User: Which surface does this nanobody cover on the anti-sigma factor antagonist from a Leptospiraceae bacterium?

Target: MKIDRREENGILILKLTGRFTLEQVPIMTEIVDSAIEAGDRFIILNMLNITDISSSGLGKIMGISRSLELRNGRLALAEPSPVVEYVLDLARMLDVFPVYRSEEEAIKSFPPVRRH

Starting nanobody: DVQLVESGGGLVQPGGSLRLSCAASGDIKQLVRHGWYRQAPGKQRELVATIRDDGSINYADSVKGRFTISRDNAKNTVYLQMNSLRPEDTAVYYCNAIDLEDWFDYKAYWGQGTLVTVSS

Model: It covers a helical patch formed by target P82, V83, Y86, V87, D89 and L90, and the neighbouring stretch from T51 to I53, which makes backbone hydrogen bonds with the binder's CDR3. Numbering is sequential along each chain, with no antibody scheme. All structures and outcomes here are computed from models of the interface, not measured.

User: Binder Y106 lies against target Y86, V87 and L90, and binder K107 against target D52. So if I introduce Y106F/K107M, does binding go down?

Model: Yes, predicted binding drops, and the starting design remains the baseline. Both replacements keep those contacts, so the cause is unclear. The missing hydroxyl or the missing positive charge could be responsible.

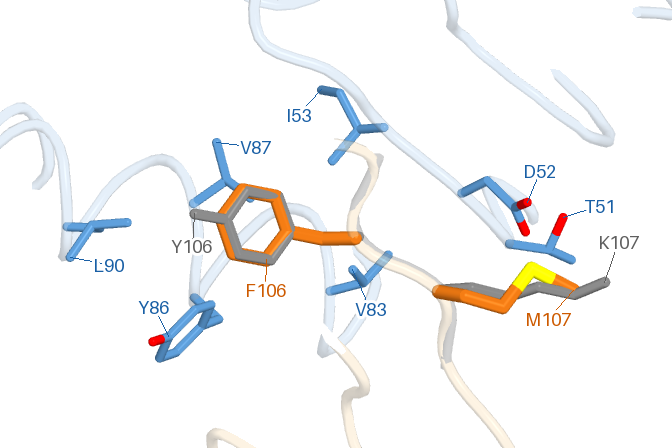
Y106F/K107M, with old side chains in gray, new ones in orange, and target residues including D52, Y86 and L90 in blue. Each close-up shows one of several predicted models, with close polar atoms joined by dashes; only those that persist from model to model count as bonds in the text.

User: Does K107S alone, shortening the lysine that touches target D52, weaken or strengthen binding?

Model: It strengthens predicted binding and becomes the baseline. Serine hydrogen-bonds to D52, while binder F104 gains contact with target S54, L58 and V87. A small polar residue may let the loop settle closer.

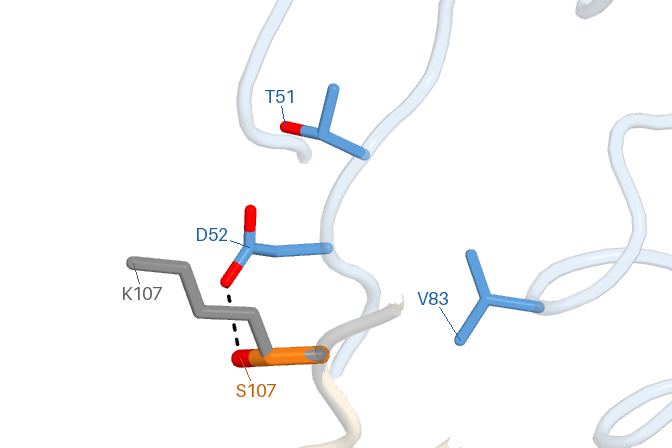
K107S beside target T51, D52 and V83.

User: Binder R33 in CDR1 rests on target Y86. Is R33D likely to hurt the interaction?

Model: Yes, the prediction is far worse, with no reliable placement of the binder. A short, negative aspartate probably cannot replace arginine's packing against the aromatic ring.

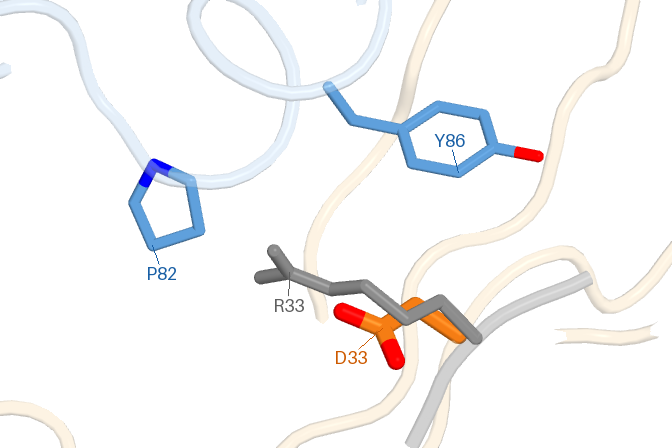
R33D overlaid on the earlier design's pose, near target P82 and Y86.

User: Binder D105 now touches target S54 and sits near the like charge of D52, while binder Y106 meets the helix. If I introduce D105E/Y106G, does binding fall?

Model: Yes, it is predicted to fall sharply, and the binder's position becomes uncertain. Glycine removes the ring and may loosen the loop, though its effect cannot be separated from that of D105E.

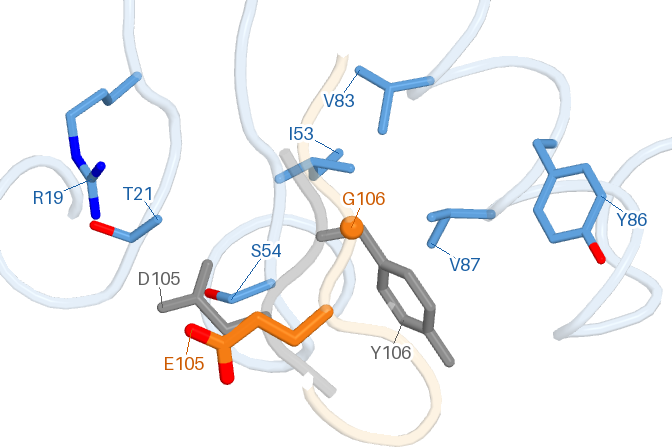
D105E/Y106G with target residues including I53, S54, Y86 and V87.

User: Binder I98 in CDR3 nestles against target V83 and Y86. Does I98Y weaken or strengthen binding?

Model: It greatly weakens modelled binding, leaving no trustworthy arrangement to inspect. Tyrosine may be too bulky for the space that isoleucine fills.

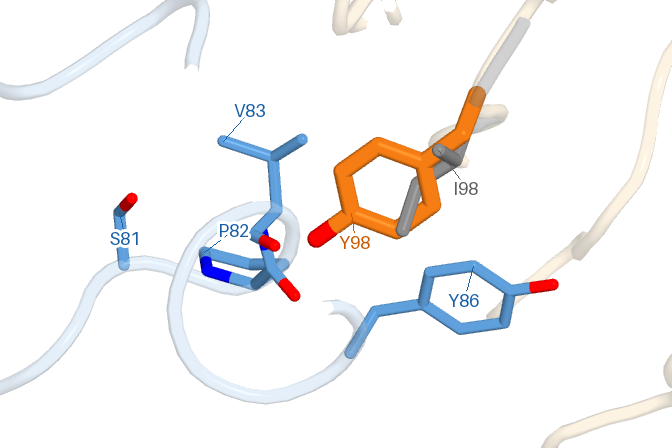
I98Y superimposed on the earlier pose, beside target P82, V83 and Y86.

User: Binder A108 touches target V83 and shares a backbone hydrogen bond with target T51. Is A108I likely to do harm?

Model: Yes, the predicted loss is large. Isoleucine keeps those contacts and adds packing against target T51 and P82, but binder N96 loses P82, and binder F104 loses target S54 and V87. The branched side chain may gain local contact by displacing the rest of the loop.

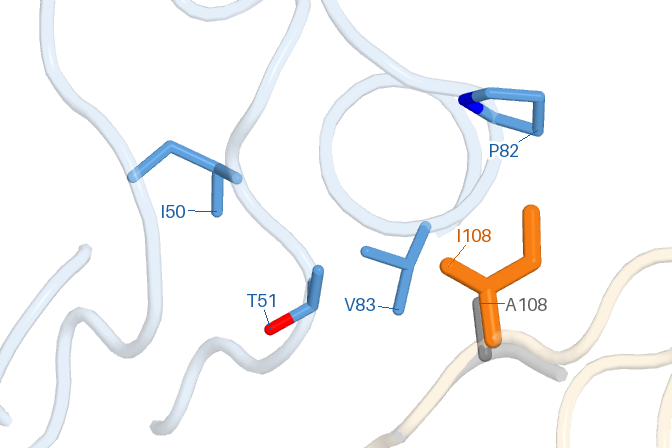
A108I among target I50, T51, P82 and V83.

User: So if I introduce I98V, trimming the side chain against target V83 and Y86, does binding go down?

Model: Yes, computed binding drops steeply. Valine still touches both residues, so the contacts do not explain it. Together with I98Y, this suggests that the site needs a close match in shape.

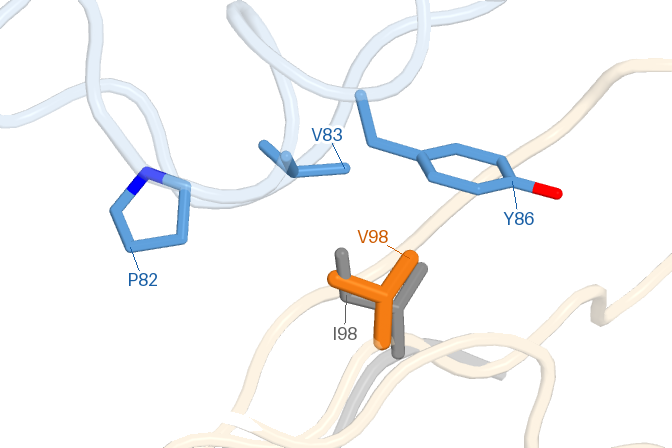
I98V next to target P82, V83 and Y86.

User: Binder Y106 leans on the helix, and binder S107 hydrogen-bonds to target D52. Does Y106W/S107T weaken or strengthen binding?

Model: It weakens predicted binding considerably. Tryptophan keeps the helix contacts and reaches target S54, and threonine keeps the hydrogen bond while pressing against D52. However, binder F104 loses its packing with target S54, S55 and L58. Either mutation might crowd the loop.

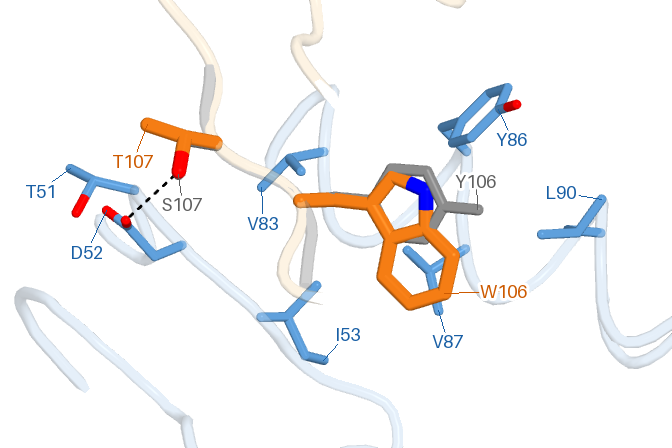
Y106W/S107T with target residues including D52, I53, Y86 and L90.

User: Would Y106Q/S107G, replacing the same ring on the helix and the serine bonded to target D52, hurt the interaction?

Model: Yes, it is expected to hurt badly, and no dependable complex emerges. Giving up aromatic packing and a side-chain hydrogen bond together plausibly leaves CDR3 poorly anchored.

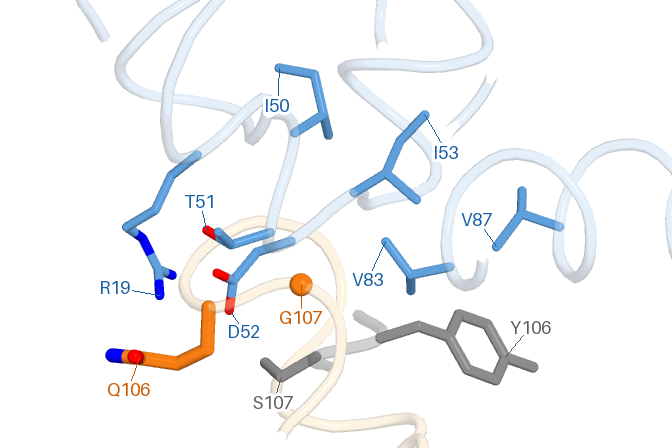
Y106Q/S107G laid over the earlier pose, near target D52, I53 and V87.

User: And if I introduce Y106I/S107Q at those same contacts with the helix and target D52, does binding decline?

Model: Yes, predicted binding declines sharply, and the binder cannot be placed with confidence. Isoleucine is hydrophobic but lacks a flat ring, while glutamine is polar but longer than serine. Either mismatch could matter.

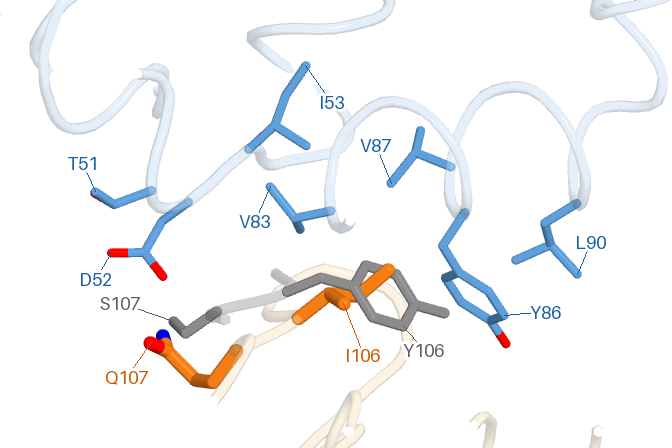
Y106I/S107Q with target residues including D52, Y86, V87 and L90.

User: Binder R52 in CDR2 lies against target Y86 and forms a salt bridge with target D89. Does R52W weaken or strengthen binding?

Model: It weakens it greatly in the prediction, and the docking becomes unreliable. Tryptophan offers packing surface but no positive charge, so losing the salt bridge is a likely cause.

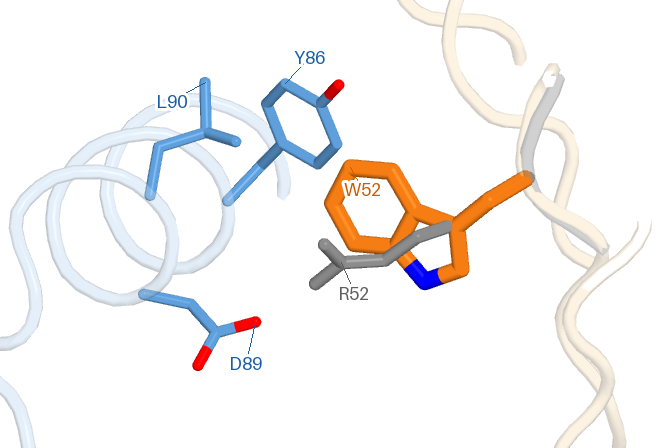
R52W overlaid on the earlier pose, beside target Y86, D89 and L90.

User: Binder F104 touches target S54, S55, L58 and V87, with a backbone hydrogen bond to S55. Is R52I/F104N, which also removes the arginine paired with target D89, likely to hurt?

Model: Yes, the modelled interaction is far worse, with no convincing bound arrangement. The salt bridge is again a suspect, but this design alone cannot separate its loss from that of the phenyl ring.

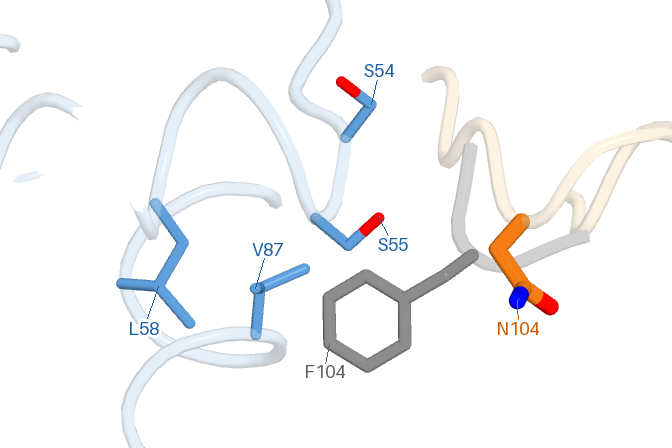
The F104N mutation near target S54, S55, L58 and V87.

User: Binder I98 contacts target V83 and Y86, and binder D105 contacts target S54. If I introduce I98W/D105E, does binding go down?

Model: Yes, computed binding drops a long way, and the geometry is too uncertain to read. Tryptophan may overfill the space at 98, while glutamate retains a negative charge that is unlikely to suit target D52.

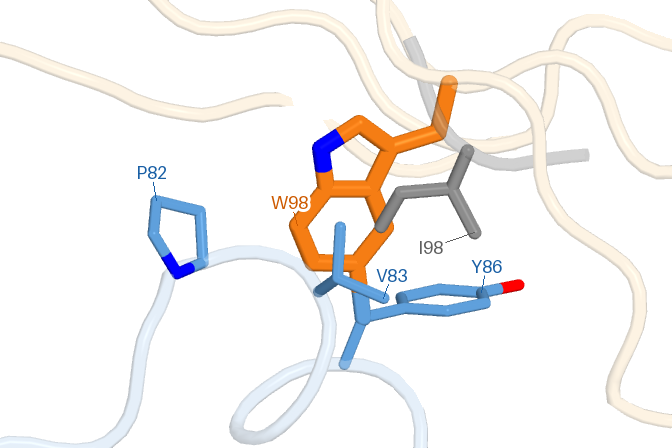
The I98W mutation beside target P82, V83 and Y86.

User: Does A108W, replacing the alanine beside target T51 and V83, weaken or strengthen binding?

Model: It severely weakens predicted binding, and the binder finds no credible seat. The large, rigid indole probably cannot fit where the binder's backbone approaches T51.

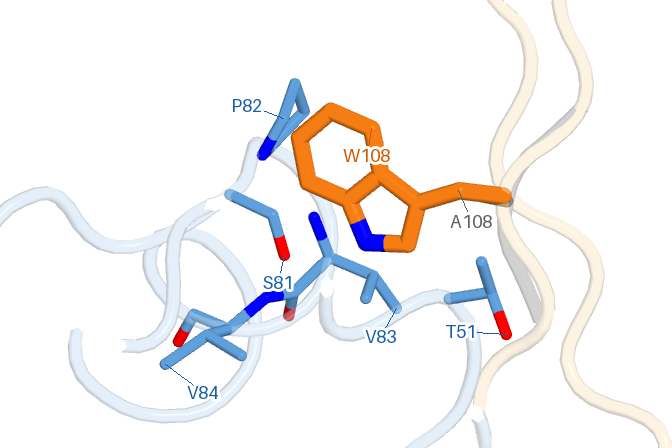
A108W superimposed on the earlier pose, near target T51, P82 and V83.

User: Binder D105 touches target S54, and binder S107 bonds to target D52. Is D105T/S107I likely to hurt?

Model: Yes, it is predicted to hurt. Binder T105 only grazes target R19, T21, I53 and S54, and isoleucine touches D52 without the hydrogen bond. Binder N96 also loses its packing with target P82, as does binder F104 with target S54 and S55. The loop may sit less well without serine, though either mutation could contribute.

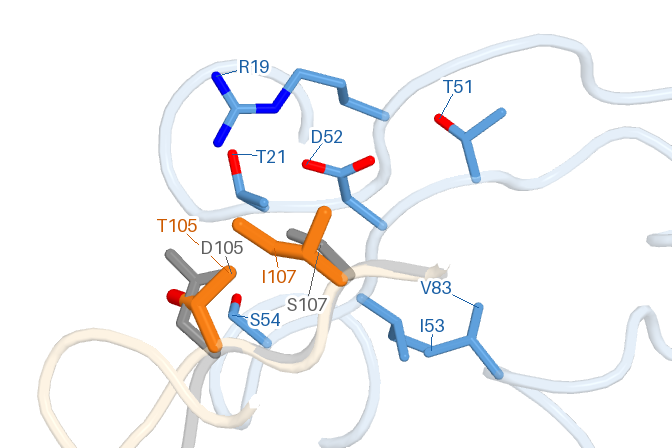
D105T/S107I with target residues including R19, T21, D52 and S54.

User: So if I introduce Y106W alone, enlarging the ring against target Y86, V87 and L90, does binding go down?

Model: No, predicted binding holds about steady, and the K107S design stays the baseline. Tryptophan keeps those contacts and the backbone bond to target I53, and adds S54. Binder D105 gains a salt bridge with target R19, perhaps offsetting the packing that binder F104 loses. This implicates S107T in the large drop with Y106W/S107T, at least alongside tryptophan.

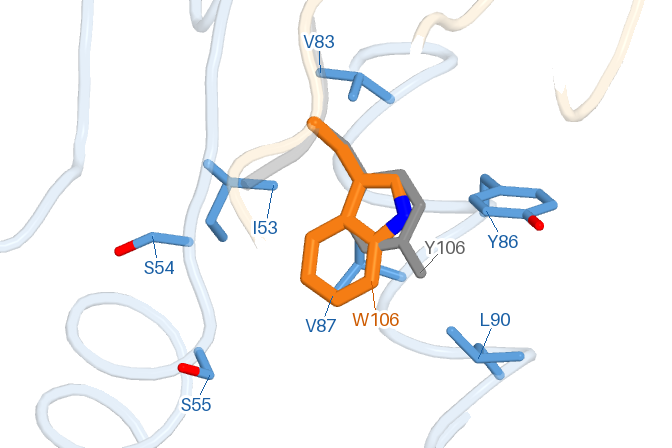
Y106W among target residues including I53, S54, Y86 and L90.

User: Does F104N alone, removing the ring from target S54, S55, L58 and V87, weaken or strengthen binding?

Model: Neither; modelled binding is about the same, so the mutation is not kept. Asparagine merely brushes target I53, S54 and S55, and binder D105 loses its packing with S54. The phenyl ring apparently contributes less than its contacts suggest, which points to R52I as the main liability in R52I/F104N.

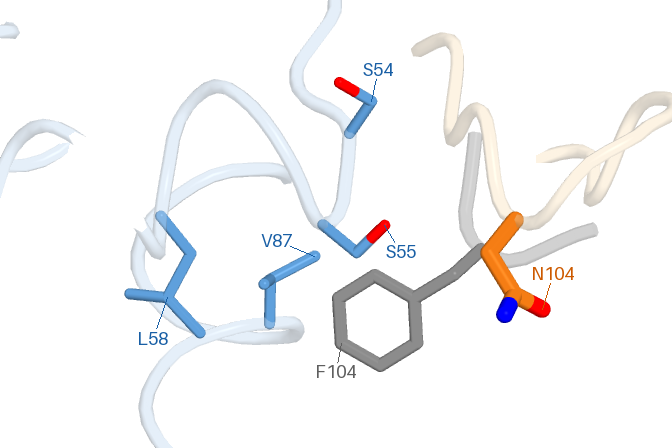
F104N beside target S54, S55, L58 and V87.

User: Binder D105 rests on target S54, close to the negative D52. Is D105H likely to hurt the interaction?

Model: No, it is predicted to help, and it joins K107S in the baseline. Histidine keeps the S54 contact, reaches target T21 and hydrogen-bonds to D52. Replacing repulsion with a hydrogen bond probably explains the gain, although binder E101 now lies near D52's like charge.

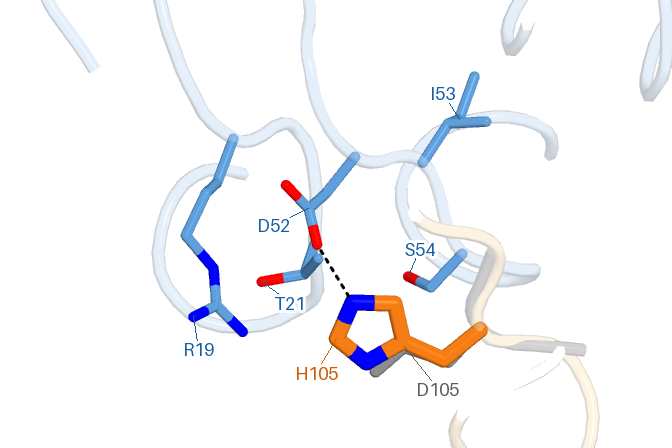
D105H with target R19, T21, D52, I53 and S54.

User: With binder E101 near target D52, and binder A108 against target T51 and V83, does binding go down if I introduce E101I/A108E?

Model: No, predicted binding goes up, and both mutations are carried forward. Binder I101 is uncharged and hardly touches D52. Binder E108 keeps the backbone bond to T51, packs against target T51, P82 and V83, and hydrogen-bonds to the V83 backbone. Glutamate may suit the start of this helix, where backbone amides are exposed, and reduced repulsion may also help. Neither mutation is isolated, so the credit cannot be assigned.

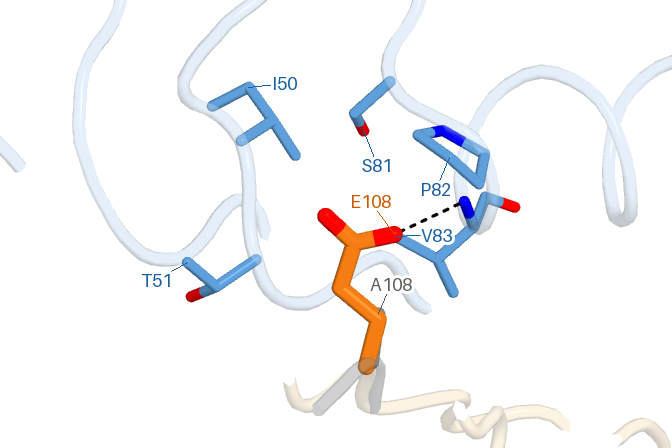
The A108E mutation among target T51, S81, P82 and V83.

User: Which design is best overall?

Model: It is E101I/D105H/K107S/A108E, which has a confidently modelled interface and is predicted to bind far better than the starting nanobody.

Final nanobody: DVQLVESGGGLVQPGGSLRLSCAASGDIKQLVRHGWYRQAPGKQRELVATIRDDGSINYADSVKGRFTISRDNAKNTVYLQMNSLRPEDTAVYYCNAIDLIDWFHYSEYWGQGTLVTVSS

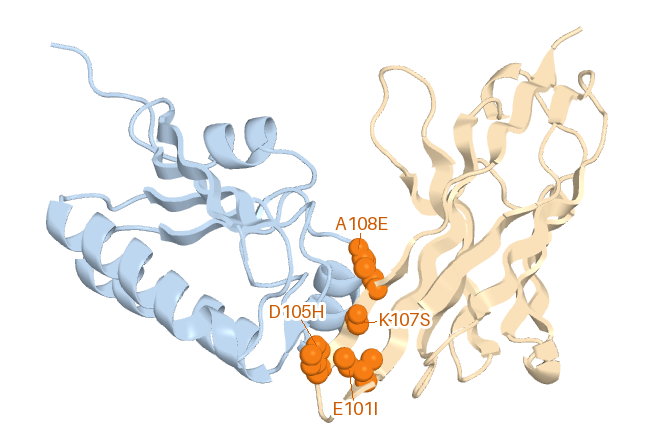
The whole final complex, with the target in pale blue, the binder in pale orange, and side chains that differ from the start as orange spheres.

User: What does this target want from a binder?

Model: Along the helix, the predictions favor closely fitted packing around target Y86 and a positive partner for D89. That means keeping binder R33, R52 and I98, with an aromatic residue at 106, where tyrosine and tryptophan fare similarly. Binder V32 also covers Y86, and binder Y37, N96 and W110 cover target P82, though no mutation tests them.

Along the strand, they favor hydrogen-bond partners for target D52: histidine at binder 105 and a small serine at 107, flanked by backbone bonds from 106 and 108. Glutamate at binder 108, reaching the start of the helix, is favored when paired with an uncharged isoleucine at 101. Binder 104 is more forgiving than its contacts imply.

On the binder, the predictions argue against resizing I98, replacing either arginine, removing the ring at 106, putting bulky hydrophobic residues at 108, or leaving negative charge beside target D52.